Designing a small protein against the strand edge of CheD

The edge of a β-sheet poses an awkward chemical problem. Its backbone offers hydrogen bonds to a partner strand, but on this site the surrounding side chains are largely lysine, arginine, glutamine and acids, which are comfortable in water. A binder has to repay them for any water it displaces.

The target was the probable chemoreceptor glutamine deamidase CheD from Rhodobacterales: MINMPDTRPKTVYVRQGDLAVSGDTDVVIATTLGSCVSACLWDPDRGVGGLNHIILPANPSTDRTSAAHGVNAMELLINDLLKLGARKSSLRAKIFGGSQMLSHASGIGLKNAEFVRAFLAAEGIPVDSSDTGGRMAREIRFWPTSGKAQQRLTSNQIREEISVPKPKPPEDDIEFF

The starting design was a 63-residue minibinder: MTKLIQLNPNRWYWIIGDVMYSAETAKDLVEFVREYIESGLGGFTEEEKEEFERQVKENPELQ

Predicted complex (target, then binder):
């Protein structure tokens, strides 16, 4: 039997393409990343935060549709935080993910991480820490009210990211994702 | 087999078997790894559990 208190944290799992925000100290937001990237944002003064799980079908530096998806994912996260009472000038960030899975991979993980970092810099949102790249999959847990983050890195989960990103990319450029 | 390191000024890492655990403070890292030990979800061998406890006991930063 577990020696944990009866009021253990409630875990909210975020799937590819989704996001979650919360101001509840009992909530932990979790996601699993391979080549995808998570931006974890929080307002330390107001105790609200959240994360997204960004998957881009192609390199956002060369593909306008992927860049638009990335911008939208970041704006949705920020807007939801503002609705919870965050102030944009108080937001801080952490970035995780962007693994390079197999040698035949296009390097999209690093490009996803670069995109998020550039977006945050352009918005003036400081990045307090990051762990991106490498070849291992990541399980992330993020405490939205404090900004605390934990990650568990494994090589066994890398195959899941390679085999099926969500379908729906245009056939002509993105079939490899 | 088991290696505690700080590769980044703001993050601690603990390699146990082929899994790497990471947190922003040593105390949080110990609590994180212990959660997986106690839940059985980490798949730790008895040797890995013993080594974990030994390193916690021997390292003041982990207490």
């Amino acid at each position: 039997m577990i020696n944990m208190p009866d009021t253990r944290p409630k875990t909210v799992y975020v799937r590819q393409g989704d996001l979650a925000v919360s101001g509840d100290t009992d909530v932990v937001i979790a996601t699993t990343l391979g080549s995808c990237v998570s931006a974890c944002l929080w307002d330390p003064d107001r105790g609200v935060g959240g994360l997204n799980h960004i998957i881009l079908p192609a390199n956002p530096s060369t593909d306008r549709t992927s860049a638009a998806h990335g911008v939208n994912a970041m704006e949705l996260l920020i807007n939801d935080l503002l609705k919870l009472g965050a102030r944009k000038s108080s937001l801080r960030a952490k970035i995780f993910g962007g693994s390079q899975m197999l040698s035949h991979a296009s390097g999209i993980g690093l490009k996803n991480a670069e995109f998020v970092r550039a977006f945050l810099a352009a918005e003036g949102i400081p990045v307090d820490s990051s762990d991106t790249g490498g070849r291992m999959a990541r399980e992330i847990r993020f405490w939205p009210t404090s900004g605390k983050a934990q990650q568990r890195l494994t090589s066994n989960q890398i195959r899941e990211e390679i085999s099926v990103p969500k379908p729906k990319p245009p056939e002509d450029d993105i079939e490899f994702f | 087999m088991t290696k505690l390191i700080q590769l980044n000024p703001n993050r601690w890492y603990w390699i146990i078997g082929d899994v790497m655990y990471s947190a922003e403070t040593a105390k949080d890292l110990v609590e994180f790894v212990r959660e997986y030990i106690e839940s059985g979800l980490g798949g730790f061998t008895e040797e890995e559990k013993e080594e974990f406890e030994r390193q916690v006991k021997e390292n003041p930063e982990l207490q």

All structures and binding effects here were model predictions, and experiments might show something different. Residues numbered up to 63 are the binder's, and higher numbers are the target's. The binder laid its third strand along Q151 to L153, while its first helix covered R141, K148 and Q150. Each variant was built from, and compared with, the best design so far, called the reference.

The first variant was N10Y/Y21V/S22F. N10 had hydrogen-bonded to the backbone of D128, Y21 had both bonded to and rested against R152, and S22 had paired backbones with Q151. The prediction read as a large loss in affinity. No reliable pose emerged, and losing the tyrosine or crowding the strand with phenylalanine could each have contributed.

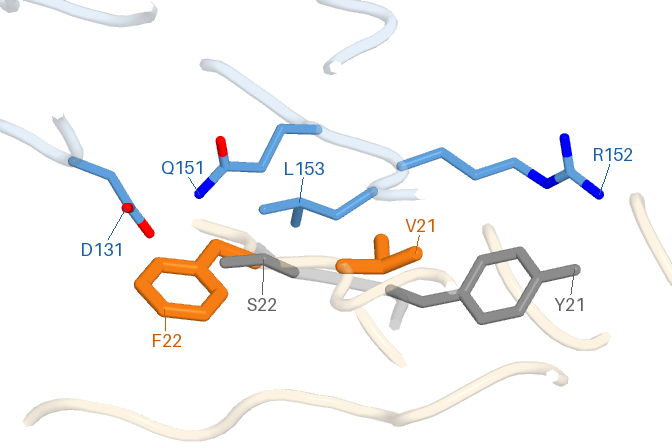
S22F and Y21V overlaid on the reference pose near Q151 and R152, with old side chains gray, new ones orange and target residues blue. The close-ups each come from a single predicted structure, whose polar contacts are dashed; the text follows the consensus of the predictions, so the two can differ.

Y13F/D18S/Y21M altered Y13, hydrogen-bonded to D131, the loop residue D18, which only grazed the target, and Y21 on R152. The binder ended up with much worse predicted binding. Its placement was uncertain, though methionine plainly lacks the ring and hydroxyl that had engaged the arginine.

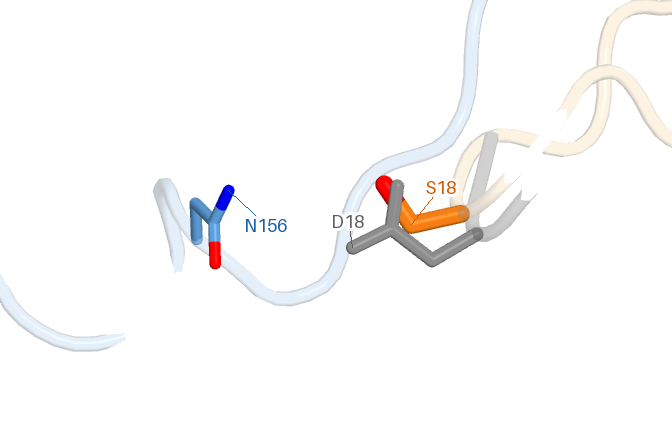
D18S overlaid on the reference pose near N156.

In V19S/M20A/A26L, V19 had lain against R152 and T154, M20 had paired with and leaned on L153, and A26 had no lasting target contact. Once these changes were made, the modelled grip was far tighter, and this became the reference. S19 hydrogen-bonded to R152, A20 kept both interactions with L153, and L26 stayed off the target. Smaller side chains may have let the strands settle together, even though N10 let go of D128 and E24 of A149.

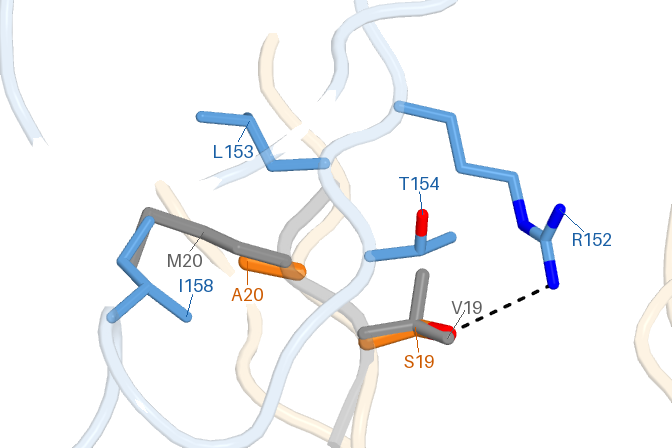
M20A and V19S beside R152, L153 and T154, with the old binder overlaid on the new pose.

R11L/E24Y/F32L replaced R11, now just brushing S129 to D131, E24, salt-bridged to K94, and F32, which lay across R141, Q150 and Q151. This variant was expected to bind far more weakly. It had no dependable pose, perhaps because a charge pair and a broad aromatic surface went together.

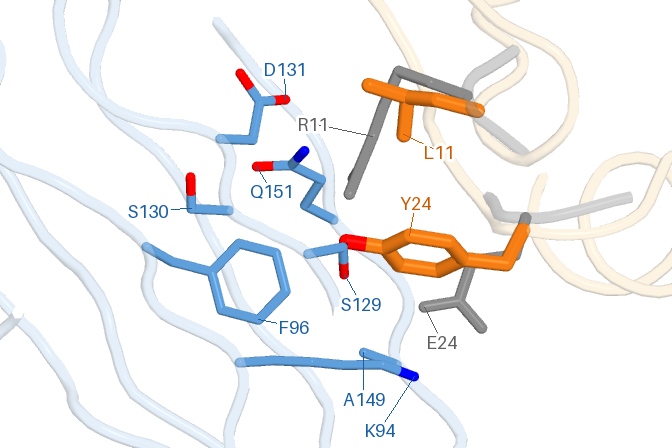
E24Y and R11L near K94, F96 and S129 to D131.

Next came Y13P/S22A/A23L/E24D. Y13 had touched D131 and L153, S22 had paired with Q151, A23 had skimmed A149 and Q150, and E24 had held K94. The changes greatly hindered predicted binding. The complex could not be placed with confidence. Proline, which has no backbone NH, may have disrupted the binder's second strand.

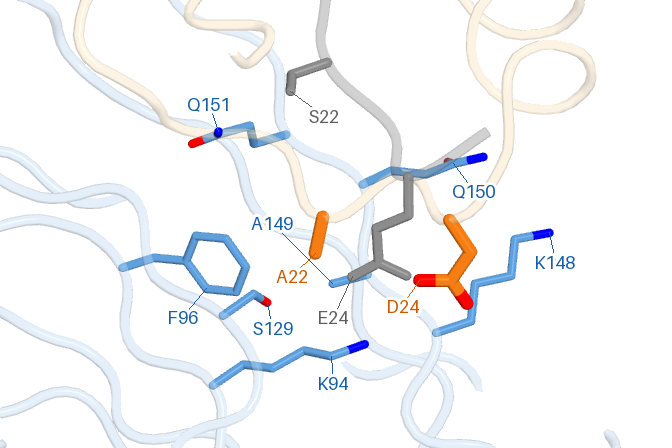
S22A and E24D overlaid on the reference pose near K94 and Q151.

S19T/A20N/F32Y/E35G changed the strand residues meeting R152 and L153, along with F32 and the E35 salt bridge to R141. Modelled with the target, it seemed a much weaker binder. The pose shifted, T19 traded a hydrogen bond for packing, and N20 kept the strand pairing. Neither Y32 nor G35 held R141, suggesting that the helix had lost an anchor.

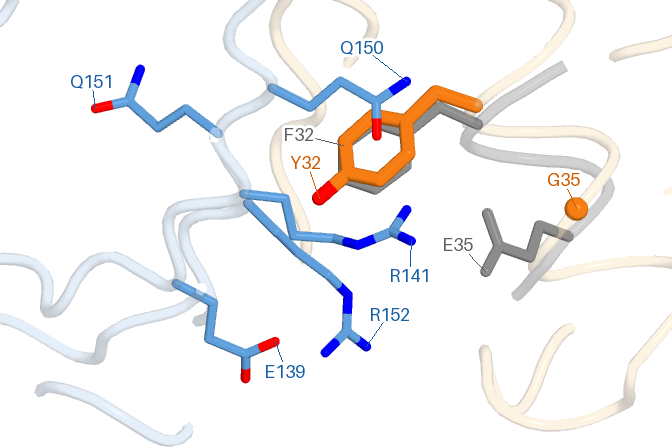
F32Y and E35G near R141, Q150 and Q151.

In R11Q/D18E/S19A/Y36F, R11 had been marginal, D18 had paired backbones with S155 and salt-bridged R159, S19 had bonded to R152, and Y36 had bonded to E139 while resting on R152. The calculation pointed to a large drop in affinity. With no trustworthy pose, the cause remained unclear.

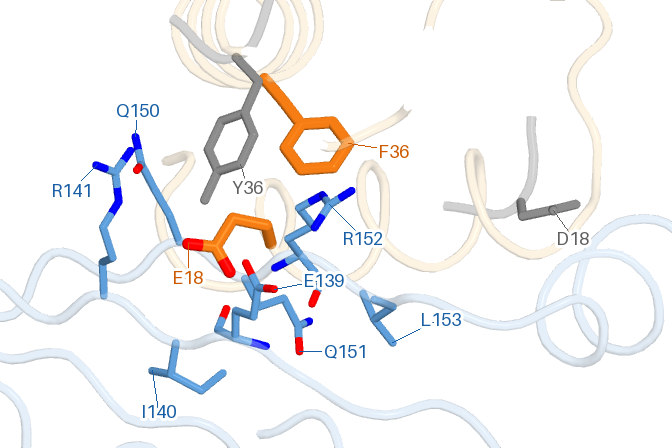
D18E and Y36F overlaid on the reference pose, with E139, R141 and R152 drawn.

R11Q/Y13F/D18K/E24D revisited the marginal R11, Y13 at D131, D18 at S155 and R159, and E24 at K94. Predicted binding came out better, making this the reference. Q11 bonded to the backbone of S130, F13 packed against D131 and L153, and K18 kept S155 without the salt bridge. D24 held K94 and also reached the backbone of A149, so the shorter acid may have fitted this loop better, though no change was tested alone.

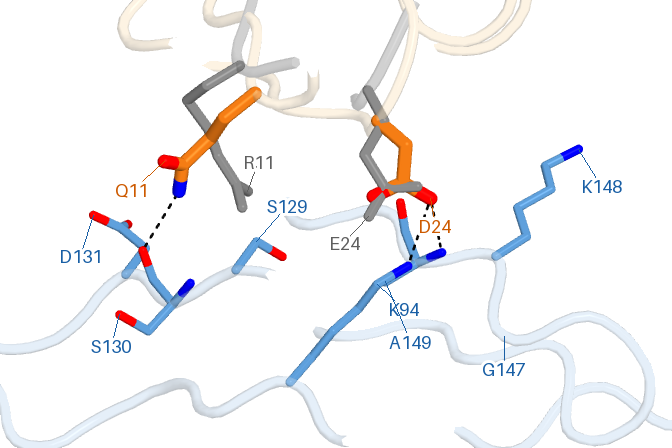
E24D and R11Q near K94, S130 and A149.

Q11N/Y21D/D24Q changed the residues bonded to S130, to R152, and to K94 and A149, respectively. With these in place, the computed grip was far looser. No convincing pose formed. Aspartate might pair with arginine but cannot cover it as a ring does, and glutamine cannot form a salt bridge with K94.

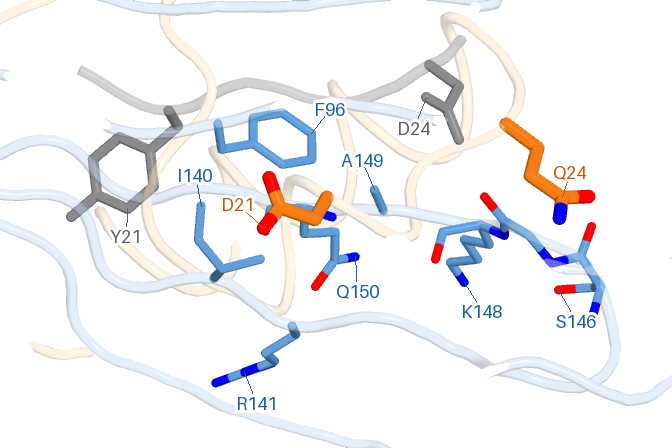
D24Q and Y21D overlaid on the reference pose, with R141, K148 and A149 drawn.

K18E/S19A/Y36F involved K18, paired with S155, S19, by now hardly in contact, and Y36, resting on R152. The variant was expected to bind about as tightly as the reference, which was kept. E18 and A19 only grazed the target, while F36 still covered R152, suggesting that the hydroxyl was dispensable here. These same three residues had appeared in a much poorer variant that differed only at positions 13 and 24, so context evidently mattered.

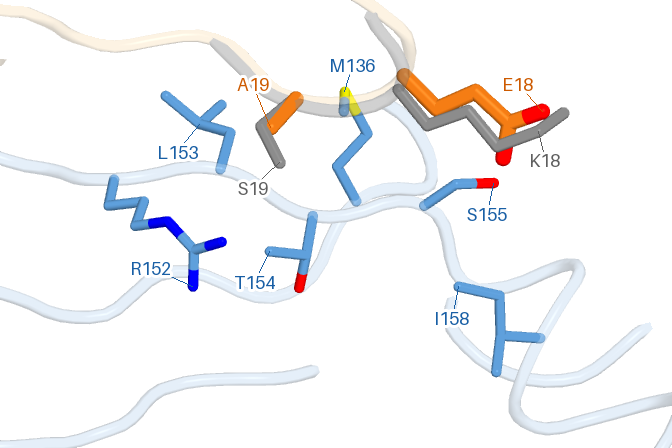
K18E and S19A near M136, T154 and S155.

F13Y/A20M/Y36E acted on F13 against D131 and L153, A20 against L153, and Y36 against R152. The set strongly hindered modelled binding. Yet Y13 regained its bond to D131, M20 added contact with M136, and E36 salt-bridged R152. Elsewhere, D28 lost its salt bridge to K148. The contacts did not fully explain the result, though extra bulk at 20 or the missing ring at 36 may have been costly.

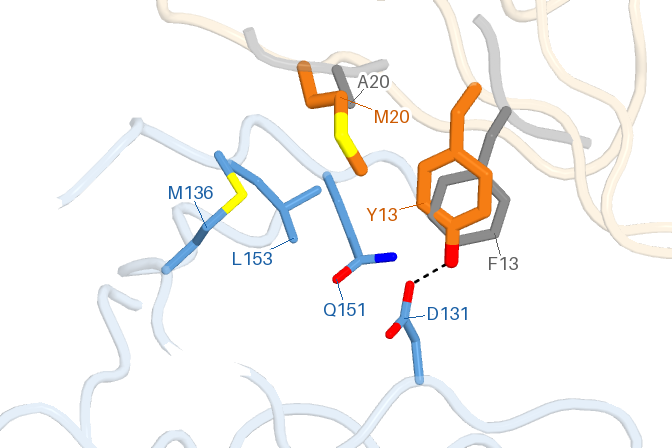
A20M and F13Y near D131, M136 and L153.

A20Q/Y21P/E35Y replaced the strand residues facing L153 and R152, plus the acid paired with R141. In the model it appeared a far weaker binder. The pose was unresolved. Proline probably distorted the pairing strand, and tyrosine offered R141 no opposite charge.

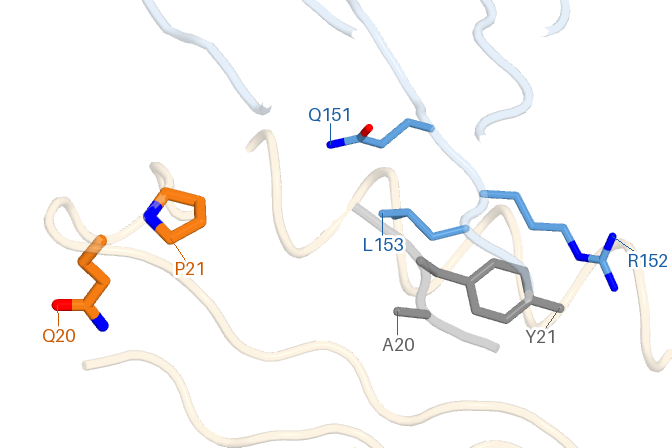
Y21P and A20Q overlaid on the reference pose beside Q151, R152 and L153.

F13M/Y21Q/F32V/Y36E exchanged four aromatics: F13 on D131 and L153, Y21 and Y36 on R152, and F32 across R141, Q150 and Q151. The forecast was a steep loss in affinity. No firm pose was found, plausibly because too little flat surface remained to cover the target's long side chains.

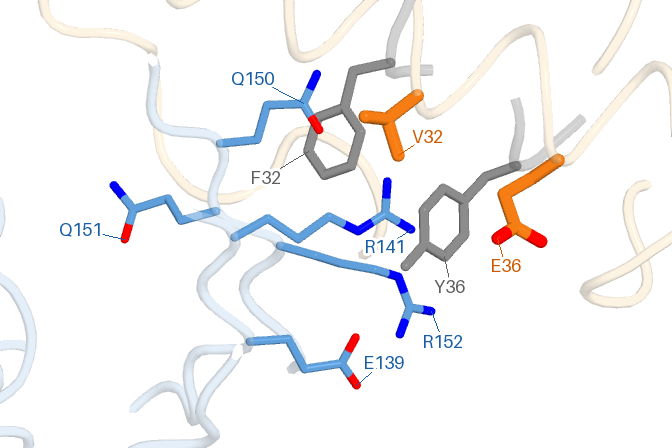
F32V and Y36E overlaid on the reference pose near R141, Q150 and R152.

Q11Y/D28H/F32T altered Q11 at S130, D28, which packed against and salt-bridged K148, and F32 again. The binder was left with much worse computed binding. Its position was again uncertain. Histidine removed the negative charge facing K148, and threonine was probably too short to stand in for the ring.

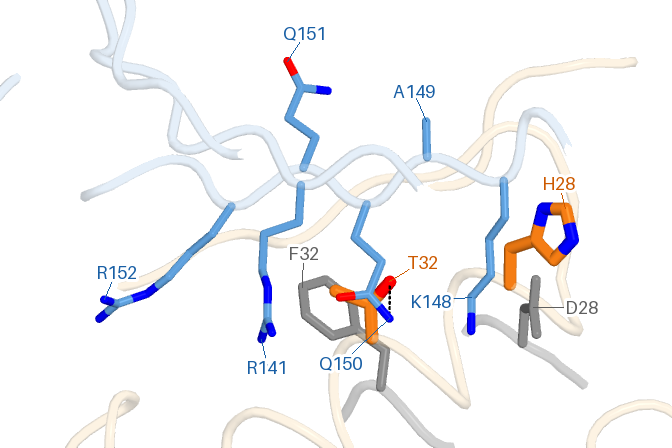
F32T and D28H near R141, K148 and Q150.

In T2V/N8S/F13S, the first two residues had no steady hold on the target, while F13 had lain against D131 and L153. After these changes the predicted grip was tighter, and the variant became the reference. None of the new residues made lasting target contact, Q11 lost its bond to S130, and S22 stopped packing against Q151 while keeping its backbone pairing. The contacts did not explain the gain, but the ring at 13 was apparently unnecessary.

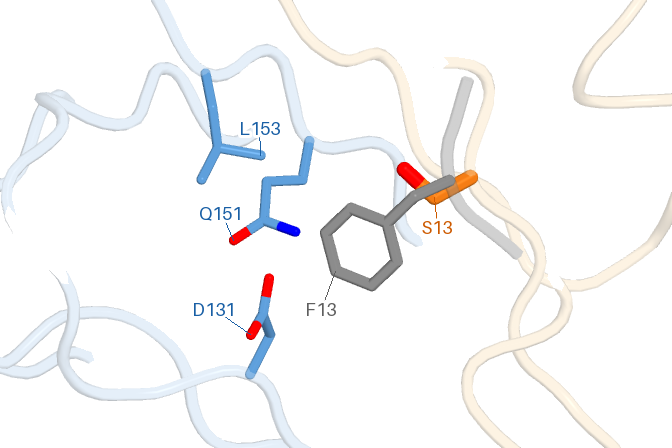
F13S near D131, Q151 and L153.

K18E/Y21W/F32V changed K18 at S155, Y21 at R152, and F32 across R141, Q150 and Q151. Binding was expected to be far weaker. The pose moved, E18 lost the S155 pairing, W21 touched R152 without a hydrogen bond, and V32 reached only Q150, which D28 released. New contacts, including Y36 with E139 and L41 with R152, did not compensate. Since E18 had been tolerated earlier, the two aromatic replacements were the likelier causes.

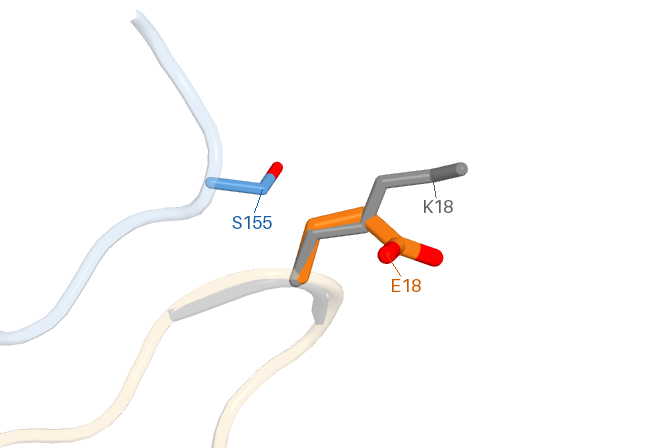
K18E beside S155, with the old binder overlaid on the new pose.

The best design overall was therefore the T2V/N8S/F13S variant, with a confidently modelled interface and far better predicted binding than the start. Relative to that start, it carried T2V/N8S/R11Q/Y13S/D18K/V19S/M20A/E24D/A26L.

Its sequence was: MVKLIQLSPNQWSWIIGKSAYSADTLKDLVEFVREYIESGLGGFTEEEKEEFERQVKENPELQ

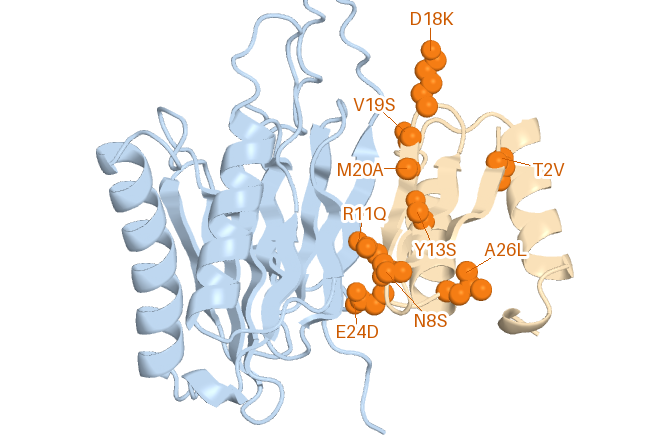
The whole final complex, with the target pale blue, the binder pale orange and side chains that differ from the start as orange spheres.

The predictions favored a binder strand pairing backbones with the target's Q151 and L153 through positions 22 and 20, extending to S155 through position 18, with small residues at 19, 20 and 22. They favored tyrosine at 21 and an aromatic ring at 36 against R152, and phenylalanine at 32 across R141, Q150 and Q151. Acids met the surrounding positive charges: D24 at K94, D28 at K148 and E35 at R141. Position 13 needed no target contact, and position 18 tolerated either charge.

The changes to avoid were proline in the strands, bulk at 20, removal of those acids, and replacement of Y21 or F32, even by another aromatic. Each accompanied large predicted losses, though always alongside other changes, so their individual costs remained inferences.